A minibinder against Xanthomonas glucokinase

The surface covered by the binder ran across several β-strands and a neighboring helix of Xanthomonas glucokinase, an enzyme that phosphorylates glucose. It was largely nonpolar, with some polar and charged side chains among the alanines, valines and leucines.

Target sequence: MTAPSKPVLVADIGGTNARFALADVDASVPLLDDTSREFAVVDFGSLGEAARYYLDQIGVQATQGVFAVAGRVDGDEARITNHPWVISRSRTASMLGFSSLHLINDFAAQAMAISLLRPQST

Starting binder, 67 residues: LSAEEVRFIRLLFLAMGPKDPEDMSVEELIENRDKMIEGLKEYGVEGYEEIKRNVERIFEELIREQQ

Here is the predicted structure of the unmutated complex.
């Protein structure tokens, strides 16, 4: 059996730049080599367009995504600090054909990520 | 968030983060801790007190290890 987990599209979305990469959660080195790309947010009309462009350029299919957003996440919507994008989780997932998409505030994501580096012993 | 989703987030930020916490100075650790707690408060995350406590515990451990 050589059916590794499908790569997950990961992103760090700021007001000026969006950085995308692919990760394999089952791999010992989760970030897939040479998959990180950075784009200017102004070059795209929406997050979904930027993500689709990335996936087309990299030539890999993904159905799951986790995006860290520099701004407030409120239900299905996220607003980027100092940028006009208003991101809809459901519309973006539909646009990309994703079965799941998670939006999370960037500092909150970092806080949760560092907590997993040192899980509680009990 | 499910356990699998939390694992995805962990791998994401360990792989994409600007600096490995184990390579940070004590001053950098303190600054990072404070920014994460402020971000958690501004975001309005559910379970803020528990997550804040975990962040504080982990940074305390990292600071001790730098000694």
């Amino acid at each position: 059996m050589t059916a590794p987990s499908k790569p997950v599209l990961v992103a760090d979305i700021g007001g000026t730049n969006a950085r995308f990469a692919l990760a394999d959660v089952d791999a010992s080195v989760p970030l897939l080599d040479d998959t990180s790309r950075e784009f200017a947010v102004v070059d795209f009309g929406s997050l979904g367009e930027a993500a689709r462009y990335y996936l087309d350029q990299i030539g890999v299919q993904a159905t799951q995504g986790v995006f860290a957003v520099a701004g407030r996440v409120d239900g299905d919507e996220a607003r980027i600090t100092n940028h006009p994008w208003v991101i809809s989780r459901s519309r973006t997932a539909s646009m990309l054909g994703f079965s799941s998409l998670h939006l999370i505030n960037d500092f909150a994501a970092q806080a949760m990520a560092i907590s997993l580096l040192r899980p509680q012993s009990t | 968030l499910s356990a699998e989703e939390v694992r995805f987030i962990r791998l994401l930020f360990l792989a994409m983060g600007p600096k490995d916490p184990e390579d940070m100075s004590v001053e950098e650790l303190i600054e990072n801790r404070d920014k994460m707690i402020e971000g958690l408060k501004e975001y309005g995350v559910e379970g803020y007190e528990e997550i804040k406590r975990n962040v504080e515990r982990i940074f305390e451990e990292l600071i001790r290890e730098q000694q």

All structures and outcomes here were computed, and none was measured. Each trial altered the template, meaning the best design so far, and was compared with it. The first template was the starting binder, which could not be placed on the target with confidence, so its residues had no reliable contacts.

Trial 1 made the change E42R, reversing a charge in the binder's second helix. The design ranked about the same and was set aside. The arginine only grazed target R72, apparently too little to matter.

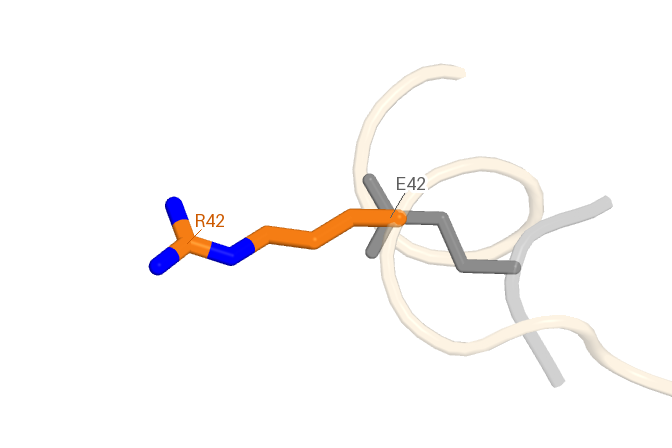
E42R, with no target residue near enough to draw; close-ups show the old side chain in gray, the new one in orange and target residues in blue. These views use one predicted model apiece and draw its polar contacts as dashes; the text goes by what most predictions agree on, which may be fewer bonds.

Trial 2 combined L1Q at the binder's N-terminus with E65P near the end of its third helix. The ranking held level, and neither change was kept. The binding position remained uncertain, leaving no contacts to interpret.

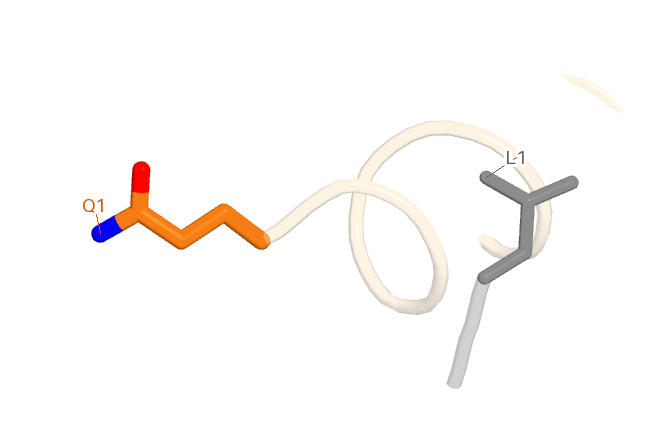
L1Q, with the old binder laid onto the new pose and no target residue near enough to draw.

Trial 3 introduced N32R in the second helix. Predicted binding was essentially unchanged, so the template stayed. The arginine lay against target F107 and hydrogen-bonded to Q110, but these contacts brought no evident advantage.

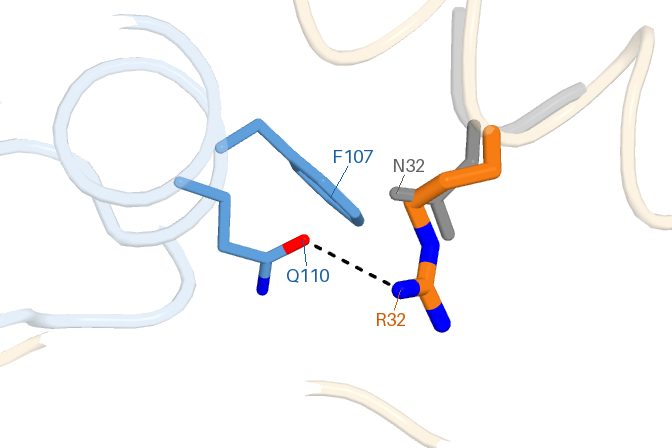
N32R with target F107 and Q110, the old binder laid onto the new pose.

Trial 4 tested R10H/V55A, putting a ring in the first helix and a smaller side chain in the third. The pair ranked lower and was dropped. With the placement still unreliable, the loss could not be traced to a contact or to either change.

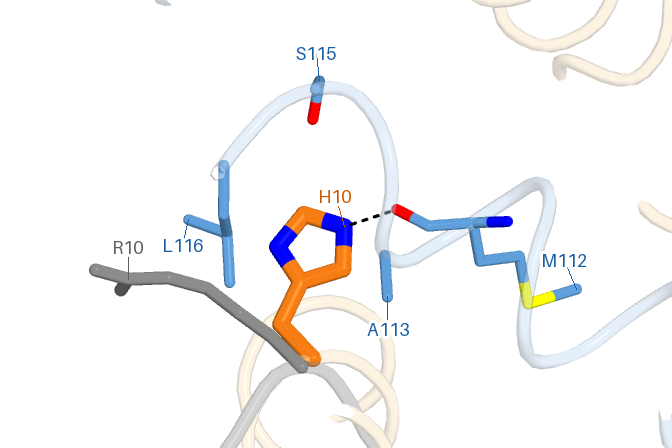
R10H with target M112, A113, S115 and L116.

In trial 5, E5A/R7Q removed two opposite charges from the first helix. This design ranked alongside the template and was not retained. It too lacked a dependable position on the target.

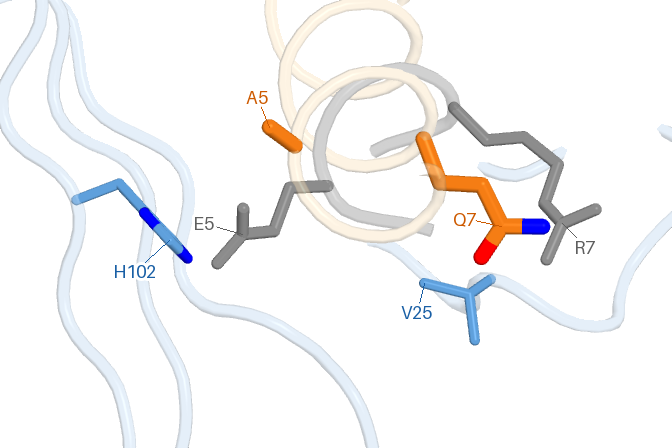
E5A/R7Q with target V25 and H102.

Trial 6 paired L12M in the first helix with K35Y in the second. No appreciable effect on affinity was predicted, and the starting binder remained the template. The model again offered no trustworthy interface.

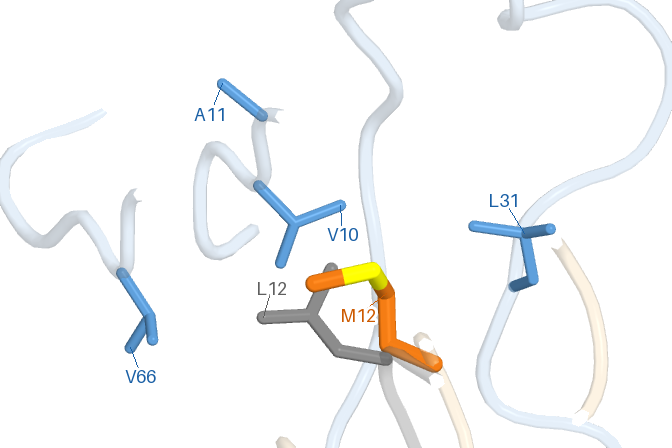
L12M with target V10, A11, L31 and V66.

Trial 7 made R10G, removing a long, charged side chain from the first helix. The change was predicted to boost binding, and this design became the template. The binder now had a defined position, with G10 lightly touching target M112, A113 and L116. Glycine usually destabilizes a helix, but here it probably let the helix settle against a nonpolar patch that had little room for arginine and nothing to balance its charge.

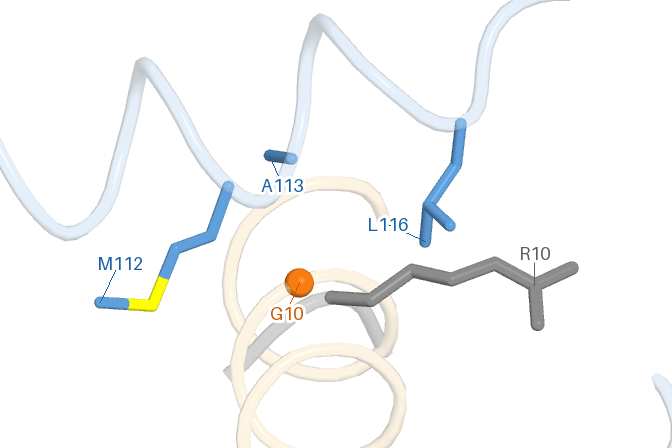
R10G with target M112, A113 and L116.

Trial 8 tried I51M in the third helix, where isoleucine rested against target S115. The ranking barely moved, and isoleucine was kept. Methionine reached target M112 as well as S115, while binder L40 lost its contact with M112 and binder K19 was no longer near the like charge of target R19. These gains and losses may have roughly canceled.

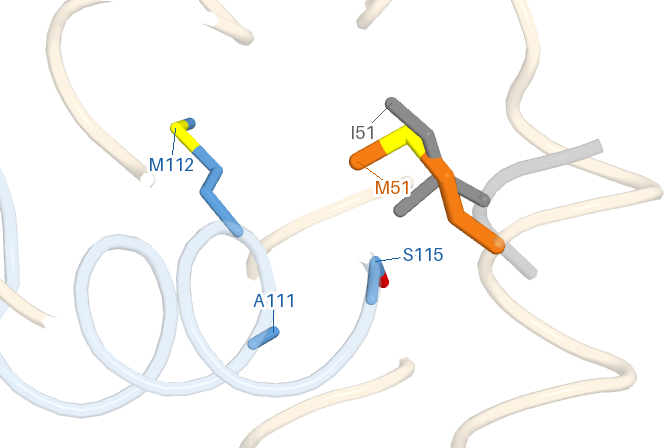
I51M with target A111, M112 and S115.

Trial 9 combined L1M/Y43E. At the N-terminus, L1 had only brushed target M112. In the second helix, Y43 had packed against target I104 and A108 and hydrogen-bonded to the backbone of L103, I104 and N105. The pair ranked higher, and both changes entered the template. M1 lay against target H102 and M112, whereas E43 retained only the I104 contact. The flexible methionine may have fitted this edge of the site better, but neither change was tested alone, and the contacts did not explain why losing tyrosine's hydrogen bonds was tolerated.

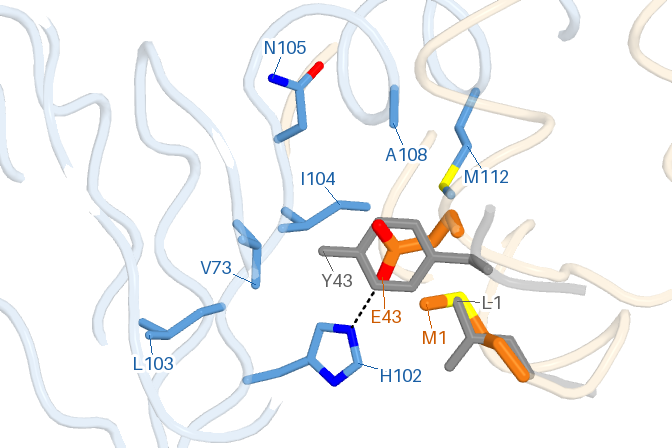
L1M/Y43E with target V73, H102, L103, I104, N105, A108 and M112.

Trial 10 added a hydroxyl with F13Y. This first-helix phenylalanine sat among target V10, A11, V66, A68 and A109. Predicted affinity stayed about the same, and F13 remained. Tyrosine preserved the packing and added hydrogen bonds to the target backbone at A11, V66 and A68. Those bonds may only have repaid the cost of taking the hydroxyl out of water.

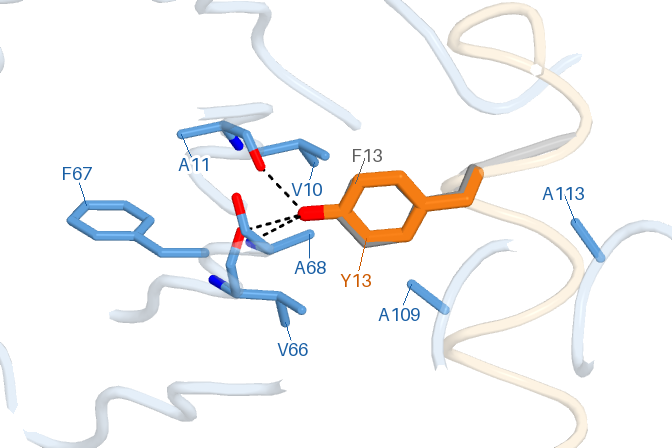
F13Y with target V10, A11, V66, F67, A68, A109 and A113.

Trial 11 made G10W in the first helix, at the glycine that skimmed target M112, A113 and L116. The design ranked far worse and was discarded. The binder shifted, and tryptophan lay against target V66, I104 and A109. Binder F13 gained a contact with target D12, and binder E43 reached A108 and the backbone of N105. However, binder M1 lost H102 and M112, and binder I9 also lost M112. The bulky ring probably could not fit where glycine had been and pushed the helix out of place.

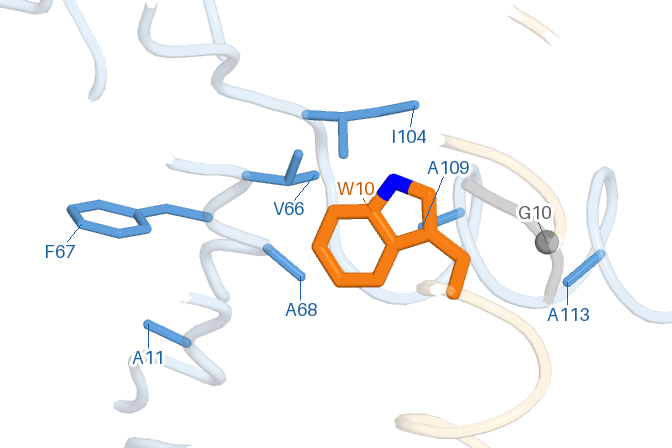
G10W with target A11, V66, F67, A68, I104, A109 and A113.

Trial 12 introduced F8M in the first helix, where phenylalanine leaned on V25 in a target loop. The change was expected to enhance affinity and was carried forward. Methionine touched the same valine, so the contacts offered no clear explanation. A flexible chain may have suited the loop better than a rigid ring.

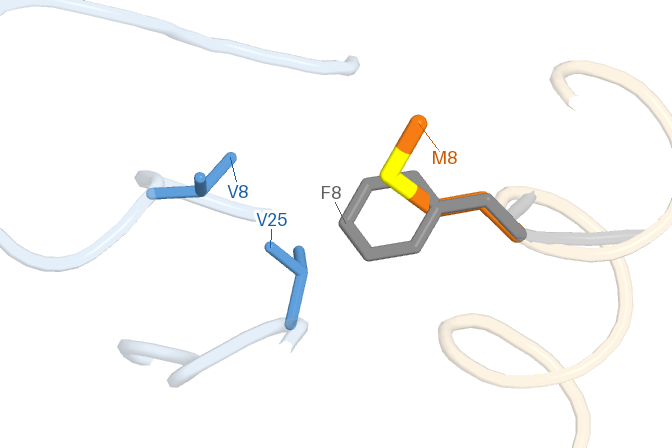
F8M with target V8 and V25.

Trial 13 tested M16W at the end of the first helix. Methionine packed against target V10, R19 and L31, and its backbone hydrogen-bonded to R19. The variant ranked lower, leaving the template in place. Tryptophan added contacts with target A11, D12, F20 and A21, and its backbone bonded to Q110 instead. Binder L11 gained target P30, but binder F13 lost A11, binder A15 lost L31, and binder G17 lost its backbone bond to R19. The larger ring seemed to gain its contacts by displacing its neighbors.

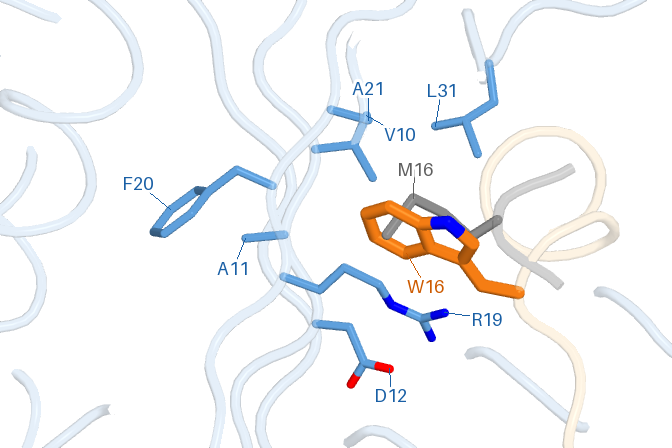
M16W with target V10, A11, D12, R19, F20, A21 and L31.

Trial 14 made L14Q in the first helix, replacing a leucine that rested on target A113 and L117. This was predicted to diminish binding and was not adopted. Glutamine kept only L117, although binder R57 gained a contact with target Q120 and a hydrogen bond to the backbone of R118. A polar amide was probably a poor substitute for leucine on this nonpolar stretch of helix.

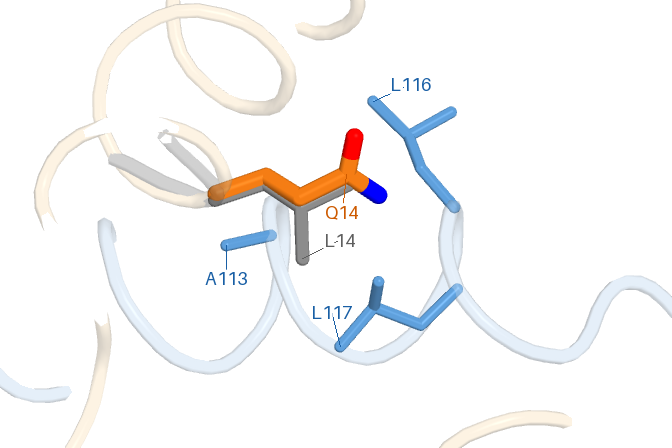
L14Q with target A113, L116 and L117.

Trial 15 combined M16W/G39A. M16 packed against target V10, R19 and L31 and bonded to R19 through its backbone, while G39, in the second helix, lay just within reach of target N105 and A108. The combination ranked worse and was dropped. Tryptophan made the same contacts as in trial 13, and both backbone bonds to R19 were again lost. Alanine packed against target N105, F107 and A108, binder E43 gained A108, and binder I58 gained L117. The added packing apparently did not offset the cost already seen with tryptophan alone.

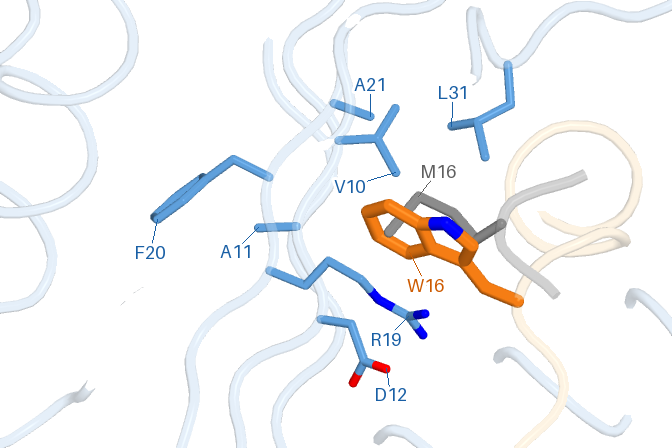
M16W, from the M16W/G39A design, with target V10, A11, D12, R19, F20, A21 and L31.

Trial 16 tested L12I/G39A. In the first helix, L12 sat against target V10 and V66, and G39 again just grazed N105 and A108. The pair was expected to reduce affinity, and the template was retained. Isoleucine kept target V10 but exchanged V66 for A23, alanine met F107 and A108, and binder I58 gained L117. Isoleucine branches closer to the backbone than leucine and may have fitted the strands less well. G39A was never tested alone, however, so the cause remained unresolved.

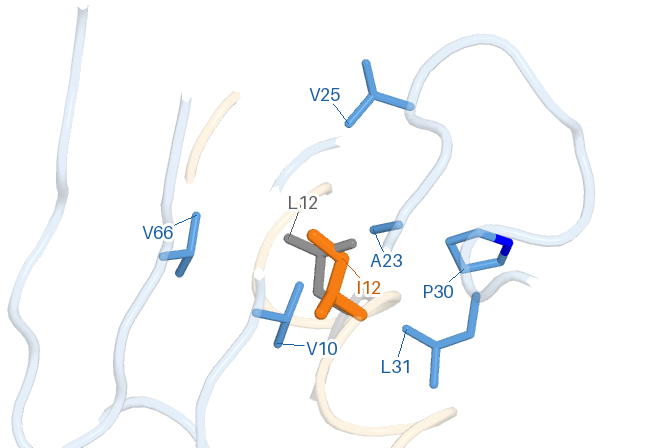
L12I with target V10, A23, V25, P30, L31 and V66.

The best design came from trial 12 and carried L1M/F8M/R10G/Y43E. It ranked far higher than the starting binder and had a confidently predicted interface.

Final sequence: MSAEEVRMIGLLFLAMGPKDPEDMSVEELIENRDKMIEGLKEEGVEGYEEIKRNVERIFEELIREQQ

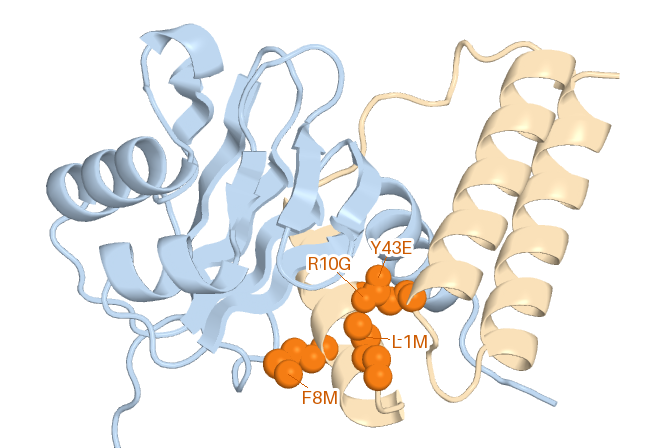
The final complex, with the target in pale blue, the binder in pale orange and the side chains that differ from the start as orange spheres.

For this target, the predictions favored a close-fitting, mostly nonpolar first helix. They preferred glycine at binder position 10, beside target M112, A113 and L116, and methionine at position 8, against V25. Position 13 accepted phenylalanine or tyrosine among target V10, A11, V66, A68 and A109. Leucine suited position 14 against A113 and L117, and methionine suited position 16, where the binder backbone at 16 and 17 bonded to target R19. Binder L12 on target V10 and V66 was worth retaining on weaker evidence, and M1 and E43 were supported only as a pair.

The rest of the modelled interface followed the target helix. Binder V6, I9 and L40 covered M112; binder M36, V55, I58 and F59 gathered around I114; and binder E61 formed a salt bridge with R118. None of these binder positions was varied alone. The predictions argued against bulk at binder position 10, tryptophan at 16 and a polar amide at 14, and they gave no reward for added contacts that came at the expense of the existing fit.